The surface covered by this antibody Fv is a patch of helices and neighboring loops on a GCN5-like N-acetyltransferase from Pseudomonadota. It is rich in charged side chains of both signs, with a few hydrophobic ones among them.

Target sequence: MLARVAIRRYLDVERTVRLDDDIDAIFFEASNTKSFENEAARLAFRERWLGRYLRDDPQFAYLAVTPKGNVVGYLVGSVDGPASNRSAEAGGIAAFRDVNKLYPAHLHVNMAPLYRGLGIGGRLIDAFIADARHAEAAGVHVVTGATSANVRFYNRNGFREIARGGPADTLVCLVRAFG

Starting design: VH: EVQLVESGGGLIQPGGSLRLSCAASGLDFGNRAYSWVRQAPGKGLEWVSVIWASRTTDYADSVKGRFTISRDNSKNTLYLQMNSLRAEDTAVYYCARHNHSKLSWGQGTLVTVSS VL: DIQMTQSPSSLSASVGDRVTITCQASQDIGMYLNWYQQKPGKAPKLLIYDADDLHTGVPSRFSGSGSGTDFTFTISSLQPEDIATYYCQQDKILPLTFGQGTRLEIK

Computed backbone of the complex, before any changes:
């Protein structure tokens, strides 16, 4: 039986040796990018999708933690505008520009493999949304592959497709409005 | 089932330098932290250094400024550059992979610092 | 730094005996405590992690207990192959620190 899991704010957990190791392991395991040209590229990838959120927006970071202190999932996010959401803007995806202006908050959520499909990702999202609503965000968006299993996950968590874009419309932007 | 194999140990005079290597087999070398841990003859275990997946490093006070941990993820290899060696650095040096609370250890390589 | 103190430093026991080794941390480490076995000439081998969880493949005669600052390692029925030095180790914060070791011998 899987261990009982609590949702904790990143800023509220005690910094331990395991914390950083667990988060990094979940991040790299979940990534579609499995190899890098060099270590600088690996560090830049980590910084873009994880590190800058933990550094710049730690108040919007959440961990799924077992009773013994193991991290088995995380969510990082931001309520900042387009300047901080580089995937929608940097990708040149014009279809997502208007959504990003209306719903600049965004998140990334990942679970360790053995803890997927247990509703824990949804609990991480709920914690983010509570704080994002308090920060007066109107909603939150995510971008994922249009045929990805992630679409079902986000739909179950109240996100709805609002735009498609990228090459051959392979990307979808999903929004959960808070009103 | 990770296997770790250390090499590069030997006899060196005080003030000398050595570079230890640790070849890792198995999956996910780049996703985990790795440590060096040493054991002086007839003594206990002493943690020396860690390198994280982020490439951030930490060192025991006894080796700061003299030892440098590094990794080459393309070769699945961990390194320890040891400079300004002292007699008290004489030990078997183990590399260890972190998996949550669990350390998996290599067989060790002996470094002897003697004049 | 967190100091780890093991007791006893050495002990002798007979096959079939219950063996108990204690470990005390200088400050609260929760359940961030692990137990290792080291046979002469070999690398340490993990037995118990997170104070009381048995590592895969480790015989059930080995167990751990405790939390906070006081921890106990037990061999319920000593076997000849258990001759080794045993170390506790905390992994709550750096530097990782080990107890001084307990040498176990068969009488």
């Amino acid at each position: 039986m899987l261990a009982r899991v609590a949702i904790r704010r990143y800023l509220d957990v005690e910094r331990t040796v395991r914390l950083d190791d667990d988060i990094d392991a979940i991040f790299f395991e979940a990534s579609n990018t499995k190899s890098f040209e060099n270590e600088a590229a690996r560090l830049a990838f980590r910084e873009r999708w994880l590190g800058r959120y933990l550094r710049d927006d730690p108040q919007f970071a959440y961990l799924a933690v077992t009773p013994k202190g193991n991290v088995v999932g995380y969510l990082v996010g931001s309520v900042d505008g387009p300047a901080s959401n580089r995937s929608a803007e940097a990708g040149g995806i014009a279809a997502f520009r208007d959504v990003n202006k209306l719903y600049p908050a965004h998140l990334h959520v990942n679970m360790a493999p053995l803890y997927r499909g247990l509703g824990i990702g949804g609990r991480l999202i709920d914690a983010f949304i509570a704080d994002a609503r308090h920060a007066e965000a109107a909603g939150v968006h995510v971008v994922t592959g249009a045929t990805s299993a992630n679409v079902r996950f986000y739909n179950r968590n109240g996100f709805r497709e609002i735009a498609r874009g990228g090459p051959a419309d392979t990307l979808v932007c999903l929004v959960r409005a808070f009103g | 089932e990770v296997q770790l194999v250390e090499s590069g140990g030997g006899l060196i005079q005080p003030g000398g330098s050595l570079r230890l290597s640790c070849a890792a087999s198995g999956l996910d070398f780049g996703n985990r932290a790795y440590s060096w841990v040493r054991q002086a003859p007839g003594k206990g275990l002493e943690w020396v250094s860690v390198i994280w997946a982020s490439r951030t490093t930490d060192y025991a006070d006894s080796v700061k400024g003299r030892f440098t941990i590094s990794r080459d993820n393309s070769k699945n290899t961990l390194y320890l550059q040891m400079n300004s060696l002292r007699a008290e650095d004489t030990a078997v040096y183990y590399c260890a992979r972190h998996n949550h609370s669990k350390l998996s250890w290599g067989q060790g390589t002996l470094v002897t610092v003697s004049s | 730094d967190i100091q780890m103190t093991q007791s006893p430093s050495s002990l002798s026991a007979s096959v079939g005996d219950r063996v108990t080794i204690t470990c005390q941390a200088s400050q609260d480490i929760g359940m961030y405590l692990n137990w290792y076995q080291q046979k002469p000439g070999k690398a340490p081998k993990l037995l118990i992690y997170d104070a009381d969880d048995l590592h895969t493949g480790v015989p059930s005669r080995f167990s751990g207990s405790g939390s906070g600052t006081d921890f106990t390692f037990t061999i319920s029925s000593l076997q000849p192959e258990d001759i080794a030095t045993y170390y506790c180790q905390q992994d709550k914060i750096l530097p990782l620190t080990f107890g001084q070791g307990t040498r176990l011998e068969i009488k």

Residues are numbered sequentially along each chain, not by an antibody convention. The structures, and every gain, loss or tie described here, are computational estimates rather than measurements.

At the start, the heavy chain lies mostly against the helices, around target D21, D22, D24, F28, E39, R42, L43 and R46. The light chain meets target E14, T16, V17, R18 and K68. Each round makes one or more replacements in the template, meaning the best design so far, and is compared with it.

## Round 1: heavy-chain S54G

Heavy-chain S54G likely disfavors complex formation, according to the prediction. In CDR-H2, S54 rests against target R46, whereas glycine only grazes it and its neighbors. Elsewhere, heavy-chain A33 loses its backbone hydrogen bond to target D21, and heavy-chain R71 comes near the like-charged target R42. Removing the side chain may loosen the seating of the loop. The template keeps serine.

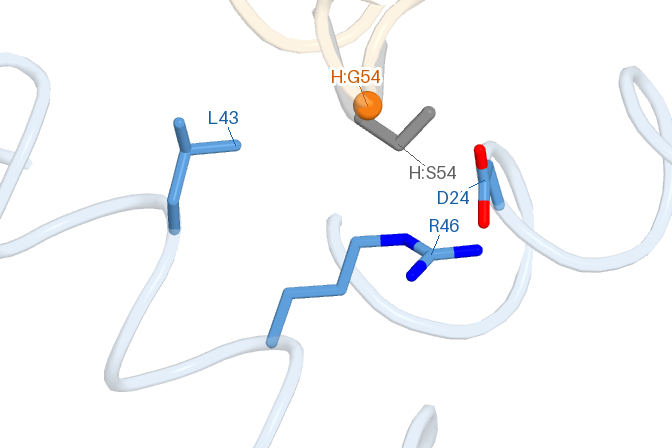
Heavy-chain S54G near target D24, L43 and R46, with the old side chain gray, the new one orange and target residues blue. These views use one predicted model apiece and draw its polar contacts as dashes; the discussion ignores those that don't recur across predictions.

## Round 2: light-chain Y32L and D50G

As a pair, light-chain Y32L and D50G may well make predicted binding far weaker. Y32 in CDR-L1 packs against target T16 and R18. D50 in CDR-L2 forms a salt bridge with target R18, and also packs against target K68 and shares a backbone hydrogen bond with it. The variant cannot be placed reliably. Losing both a ring and a carboxylate around one arginine is a plausible cause, but their shares cannot be separated. Both replacements are dropped.

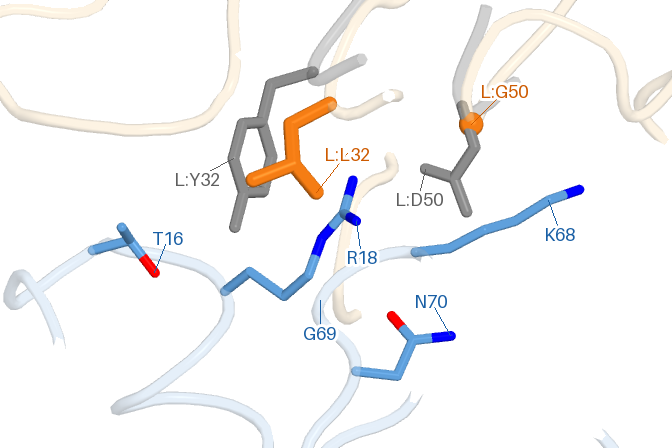
Light-chain Y32L and D50G near target T16, R18, K68, G69 and N70.

## Round 3: heavy-chain S101T and light-chain L94W

The variant with heavy-chain S101T and light-chain L94W should, by prediction, bind much less tightly than the template. S101 in CDR-H3 only brushes target R18, while L94 in CDR-L3 makes a hydrophobic contact with target V17. Both replacements add bulk, so crowding is possible, but no dependable model of the complex emerges to show where. Neither is kept.

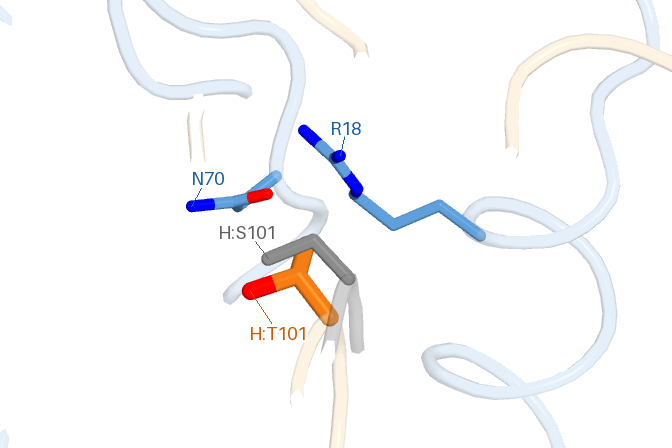
Heavy-chain S101T near target R18 and N70.

## Round 4: light-chain H55E

Light-chain H55E is predicted to favor complex formation strongly. Neither histidine nor glutamate at this CDR-L2 position makes a steady contact with the target. The one addition is elsewhere, where heavy-chain H100 now packs against target N70. Extra negative charge may suit a loop that faces target R18 and K68, but the contacts do not explain so large a gain. This variant becomes the template.

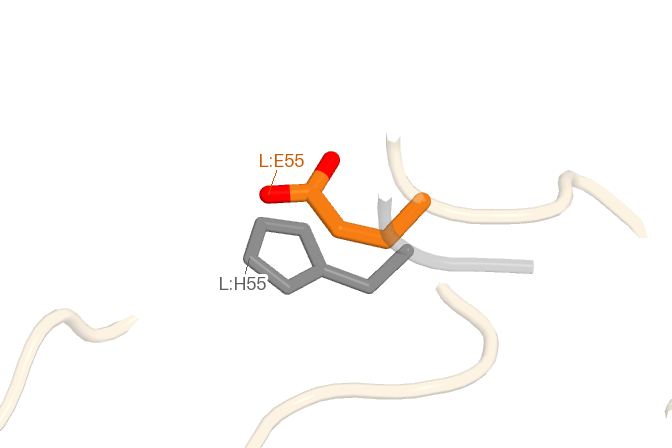
Light-chain H55E, with no target residue close enough to be drawn.

## Round 5: heavy-chain A33H

Taken alone, heavy-chain A33H may well weaken predicted binding severely. A33 in CDR-H1 has a backbone hydrogen bond to target D21, and with histidine the binder finds no reliable placement. A backbone bond requires close approach, which a methyl group allows and an imidazole ring may obstruct. Alanine stays.

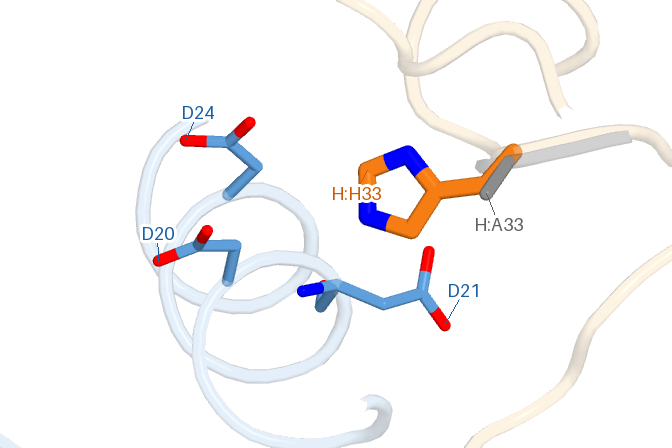
Heavy-chain A33H laid onto the earlier design's pose, near target D20, D21 and D24.

## Round 6: heavy-chain D58Y and N99D

The variant with heavy-chain D58Y and N99D is expected to bind more tightly than the template. Position 58 in CDR-H2 has no steady target contact before or after, and position 99 in CDR-H3 just skims target D21 either way.

The differences appear around them. Heavy-chain A33 now packs against target D21, and heavy-chain W52 gains a hydrogen bond to the backbone of target V17, while light-chain K92 loses its backbone bond to that valine. This suggests an indirect adjustment of the fit, which cannot be assigned to either replacement. Both enter the template.

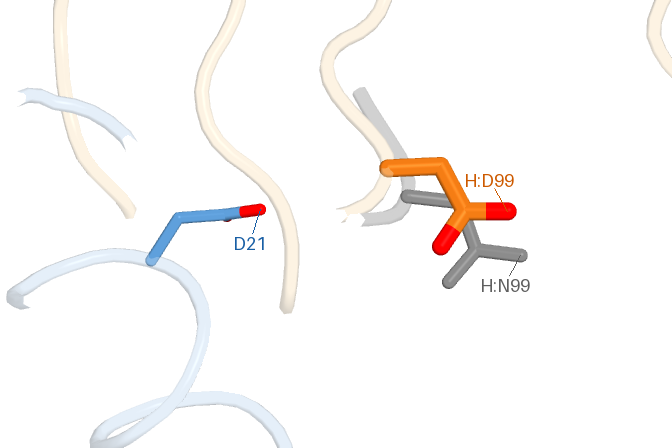
Heavy-chain N99D near target D21.

## Round 7: heavy-chain A33N and light-chain D50K

Together, heavy-chain A33N and light-chain D50K likely disfavor complex formation heavily, as modelled. Asparagine enlarges a residue that sits directly against target D21. Lysine puts a positive charge where D50 engages the positive target R18 and K68. Crowding, repulsion or both could be responsible, but the variant's position is too uncertain to tell. The template is unchanged.

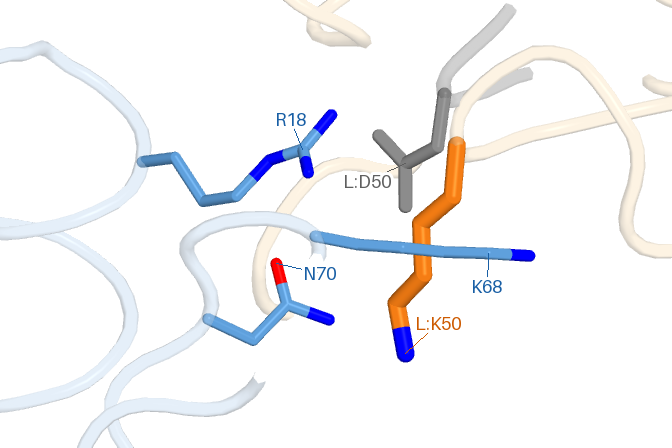
Light-chain D50K near target R18, K68 and N70.

## Round 8: heavy-chain R32H and light-chain D52I

In combination, heavy-chain R32H and light-chain D52I may well lower predicted affinity sharply. R32 in CDR-H1 forms a salt bridge with target D21, and D52 in CDR-L2 forms one with target K68. Histidine is shorter than arginine and mostly neutral, and isoleucine is uncharged, so both pairings are presumably lost. No trustworthy arrangement of the complex is found, and neither replacement is kept.

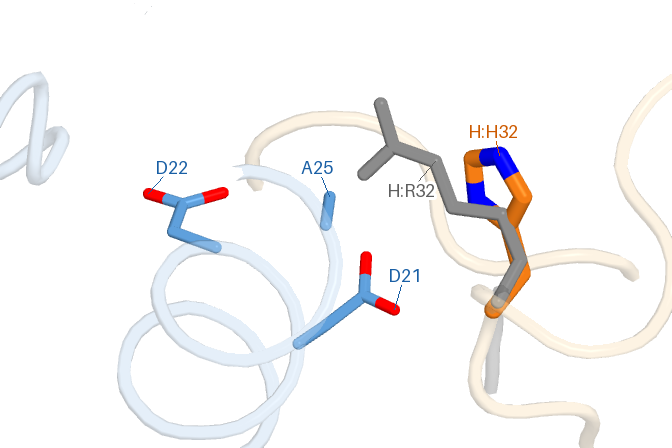
Heavy-chain R32H laid onto the earlier design's pose, near target D21, D22 and A25.

## Round 9: light-chain D52W

The light-chain D52W variant should be a far weaker binder than the template, by the computed estimate. The salt bridge to target K68 gives way to a glancing contact. An indole ring can lie along a lysine side chain, but here it seems to offer little in exchange for the lost charge. Aspartate stays.

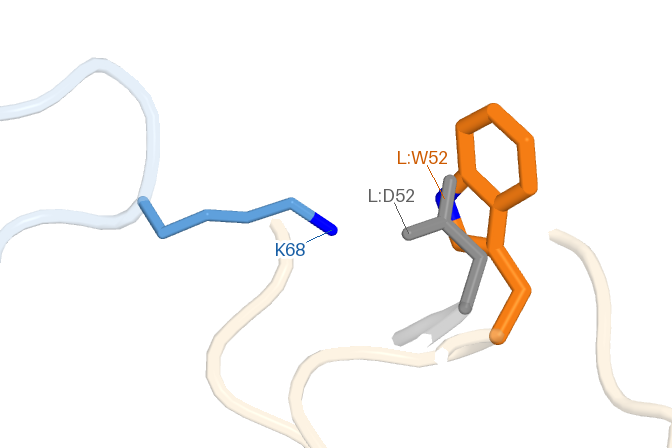
Light-chain D52W near target K68.

## Round 10: light-chain D52G

Light-chain D52G is predicted to disfavor complex formation. Glycine gives up the salt bridge to target K68 and makes no steady target contact. Since both a tiny and a bulky neutral residue lose here, the carboxylate itself probably matters, and the steeper loss with tryptophan may reflect an added cost of bulk. The template again keeps D52.

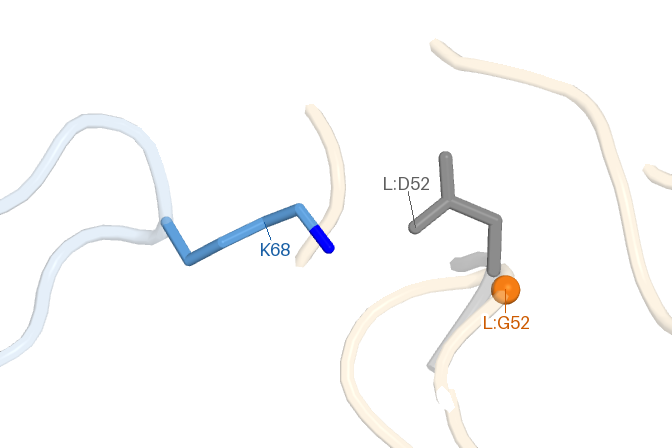
Light-chain D52G near target K68.

## Round 11: light-chain D53N and D91A

Taken together, light-chain D53N and D91A may well reduce predicted affinity. In CDR-L2, the salt bridge from D53 to target K68 becomes a neutral hydrogen bond. In CDR-L3, D91 gives up its salt bridge to target R18, and alanine merely brushes target V17.

Heavy-chain R32 gains a salt bridge to target D22, and light-chain K92 recovers its backbone bond to target V17. However, packing is lost between heavy-chain W52 and target V17, and between light-chain D50 and target K68. The gains apparently fail to make up for these losses and the missing charges. The pair is dropped.

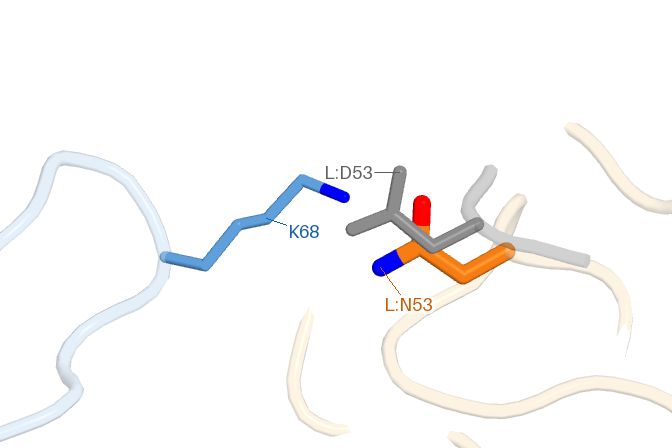
Light-chain D53N near target K68.

## Round 12: heavy-chain R32D and D99N

The variant with heavy-chain R32D and D99N is expected to bind far less tightly than the template. R32D turns the salt-bridge partner of target D21 into a like charge, while D99N restores the starting residue at a position that hardly reaches D21. The model gives no convincing placement. Repulsion from the target's acidic helix is a natural suspect, although R32D is not tested alone. The template stands.

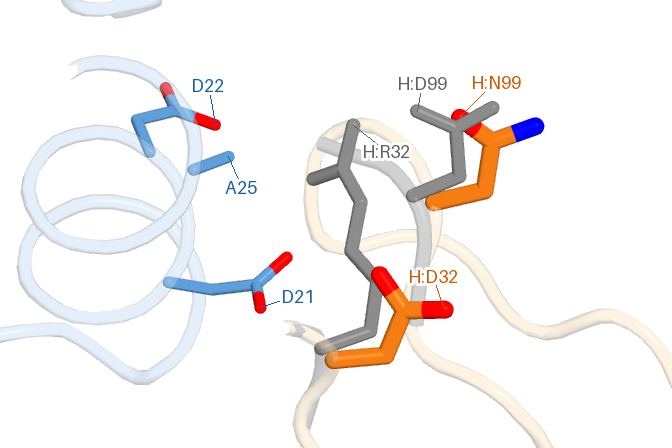
Heavy-chain R32D and D99N laid onto the earlier design's pose, near target D21, D22 and A25.

## Round 13: light-chain L96F

In the prediction, light-chain L96F strongly disfavors complex formation. L96 in CDR-L3 touches target V17 only lightly in the current template, and phenylalanine packs against it. The added contact does not explain the loss. This position usually lies near the junction of the two antibody chains, where a rigid ring might disturb the fit. Leucine is retained.

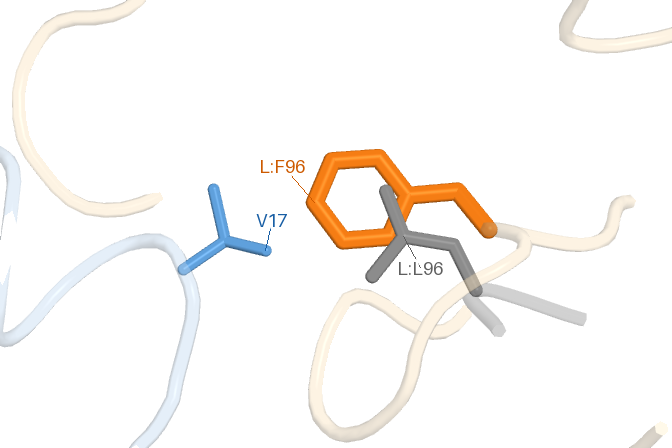
Light-chain L96F near target V17.

## Round 14: heavy-chain N31R and S101Q

Jointly, heavy-chain N31R and S101Q may well cause a large drop in predicted affinity. N31 in CDR-H1 lies against target F28, and S101 in CDR-H3 grazes target R18 and N70. Both new side chains are longer and may not fit, but without a reliable model of the complex neither can be singled out. Both are discarded.

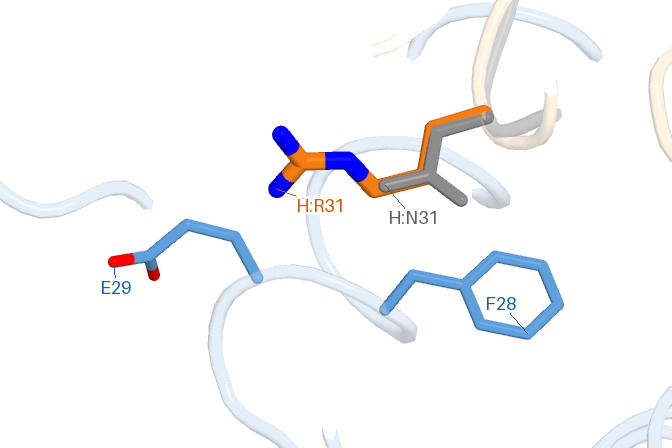
Heavy-chain N31R laid onto the earlier design's pose, near target F28 and E29.

## Round 15: light-chain L94S

The light-chain L94S variant should bind much more weakly than the template, as computed. Leucine packs against target V17, which the small, polar serine scarcely reaches. Light-chain D50 also loses its backbone hydrogen bond to target K68. New contacts, from heavy-chain S101 to target R18 and from light-chain Y32 to target G69, evidently do not compensate. Together with round 3, this hints that target V17 suits a medium-sized hydrophobic partner, though tryptophan is not tested alone. L94 stays.

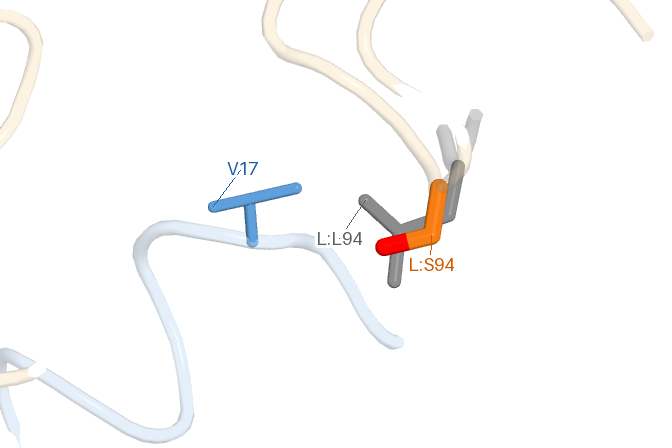
Light-chain L94S near target V17.

## Round 16: heavy-chain S54Y

Heavy-chain S54Y likely disfavors formation of the modelled complex. Tyrosine packs against target R46 just as serine does, so the contacts give no clear reason. Glycine also loses here, which suggests that this CDR-H2 position suits a small side chain better than a large one or none. Serine is kept.

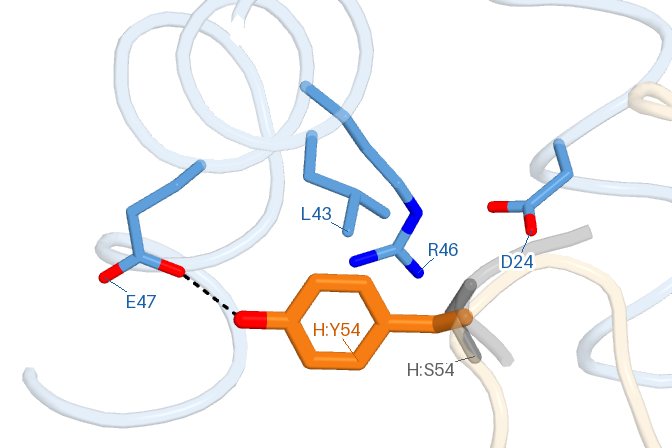
Heavy-chain S54Y near target D24, L43, R46 and E47.

## Round 17: heavy-chain W52Y and H100S

Taken together, heavy-chain W52Y and H100S may well tighten predicted binding. In CDR-H2, tyrosine keeps the hydrogen bond to the backbone of target V17 and the packing on target D20 and D21, though it no longer packs on the valine. In CDR-H3, serine gives up histidine's packing on target D22 and N70, but hydrogen-bonds to both and adds a backbone bond to target D21.

Heavy-chain S101 now packs against target R18, and light-chain K92 regains its backbone bond to target V17. Smaller side chains may let the polar groups settle closer, although the credit cannot be divided. Both replacements are carried forward.

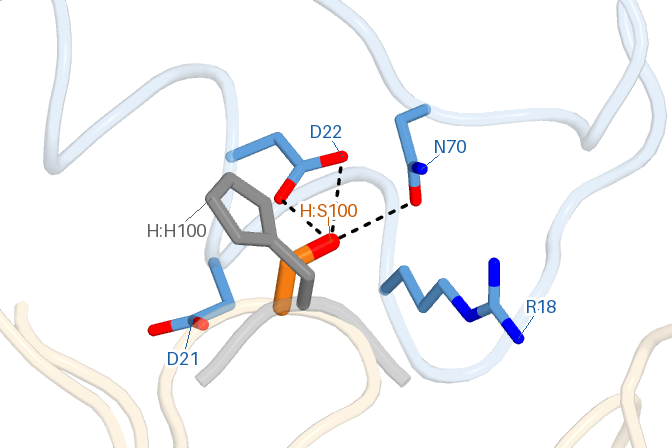
Heavy-chain H100S near target R18, D21, D22 and N70.

## What this target wants

The best design is the round 17 variant, which carries light-chain H55E and heavy-chain W52Y, D58Y, N99D and H100S. It has a confidently modelled interface and is predicted to bind far better than the starting design.

Final design: VH: EVQLVESGGGLIQPGGSLRLSCAASGLDFGNRAYSWVRQAPGKGLEWVSVIYASRTTYYADSVKGRFTISRDNSKNTLYLQMNSLRAEDTAVYYCARHDSSKLSWGQGTLVTVSS VL: DIQMTQSPSSLSASVGDRVTITCQASQDIGMYLNWYQQKPGKAPKLLIYDADDLETGVPSRFSGSGSGTDFTFTISSLQPEDIATYYCQQDKILPLTFGQGTRLEIK

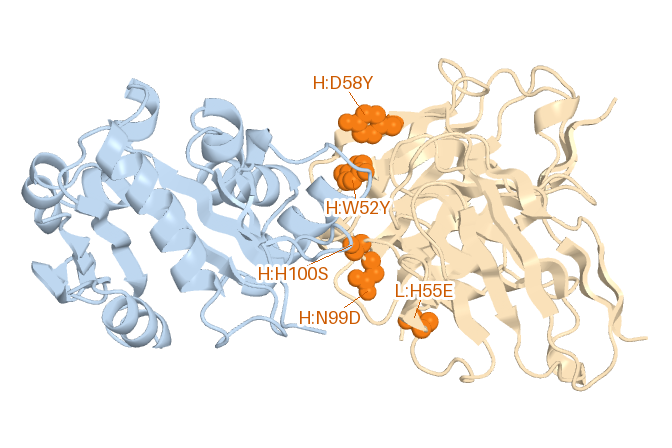
The whole final complex, with the target pale blue, the binder pale orange and side chains that differ from the start shown as orange spheres.

The predictions favor an acidic light-chain surface facing target R18 and K68, supplied by D50, D52, D53 and D91, with Y32 packed against the arginine. The evidence is clearest for D52, which is tested alone. Target V17 is best served by the leucines at light-chain 94 and 96.

Around target D21 and D22, the favored heavy chain offers a positive R32, a small A33, and the hydrogen-bonding pair Y52 and S100. A small heavy-chain S54 suits target R46. Heavy-chain G30, R55 and N73 and light-chain K92 also engage the target, but their importance is untested. Positions with little or no direct contact count too, as light-chain E55 and the heavy-chain pair Y58 and D99 suggest.

The predictions argue against neutralizing or reversing the paired charges, adding bulk at heavy-chain 33 or 54 or light-chain 96, and trimming heavy-chain S54 or light-chain L94.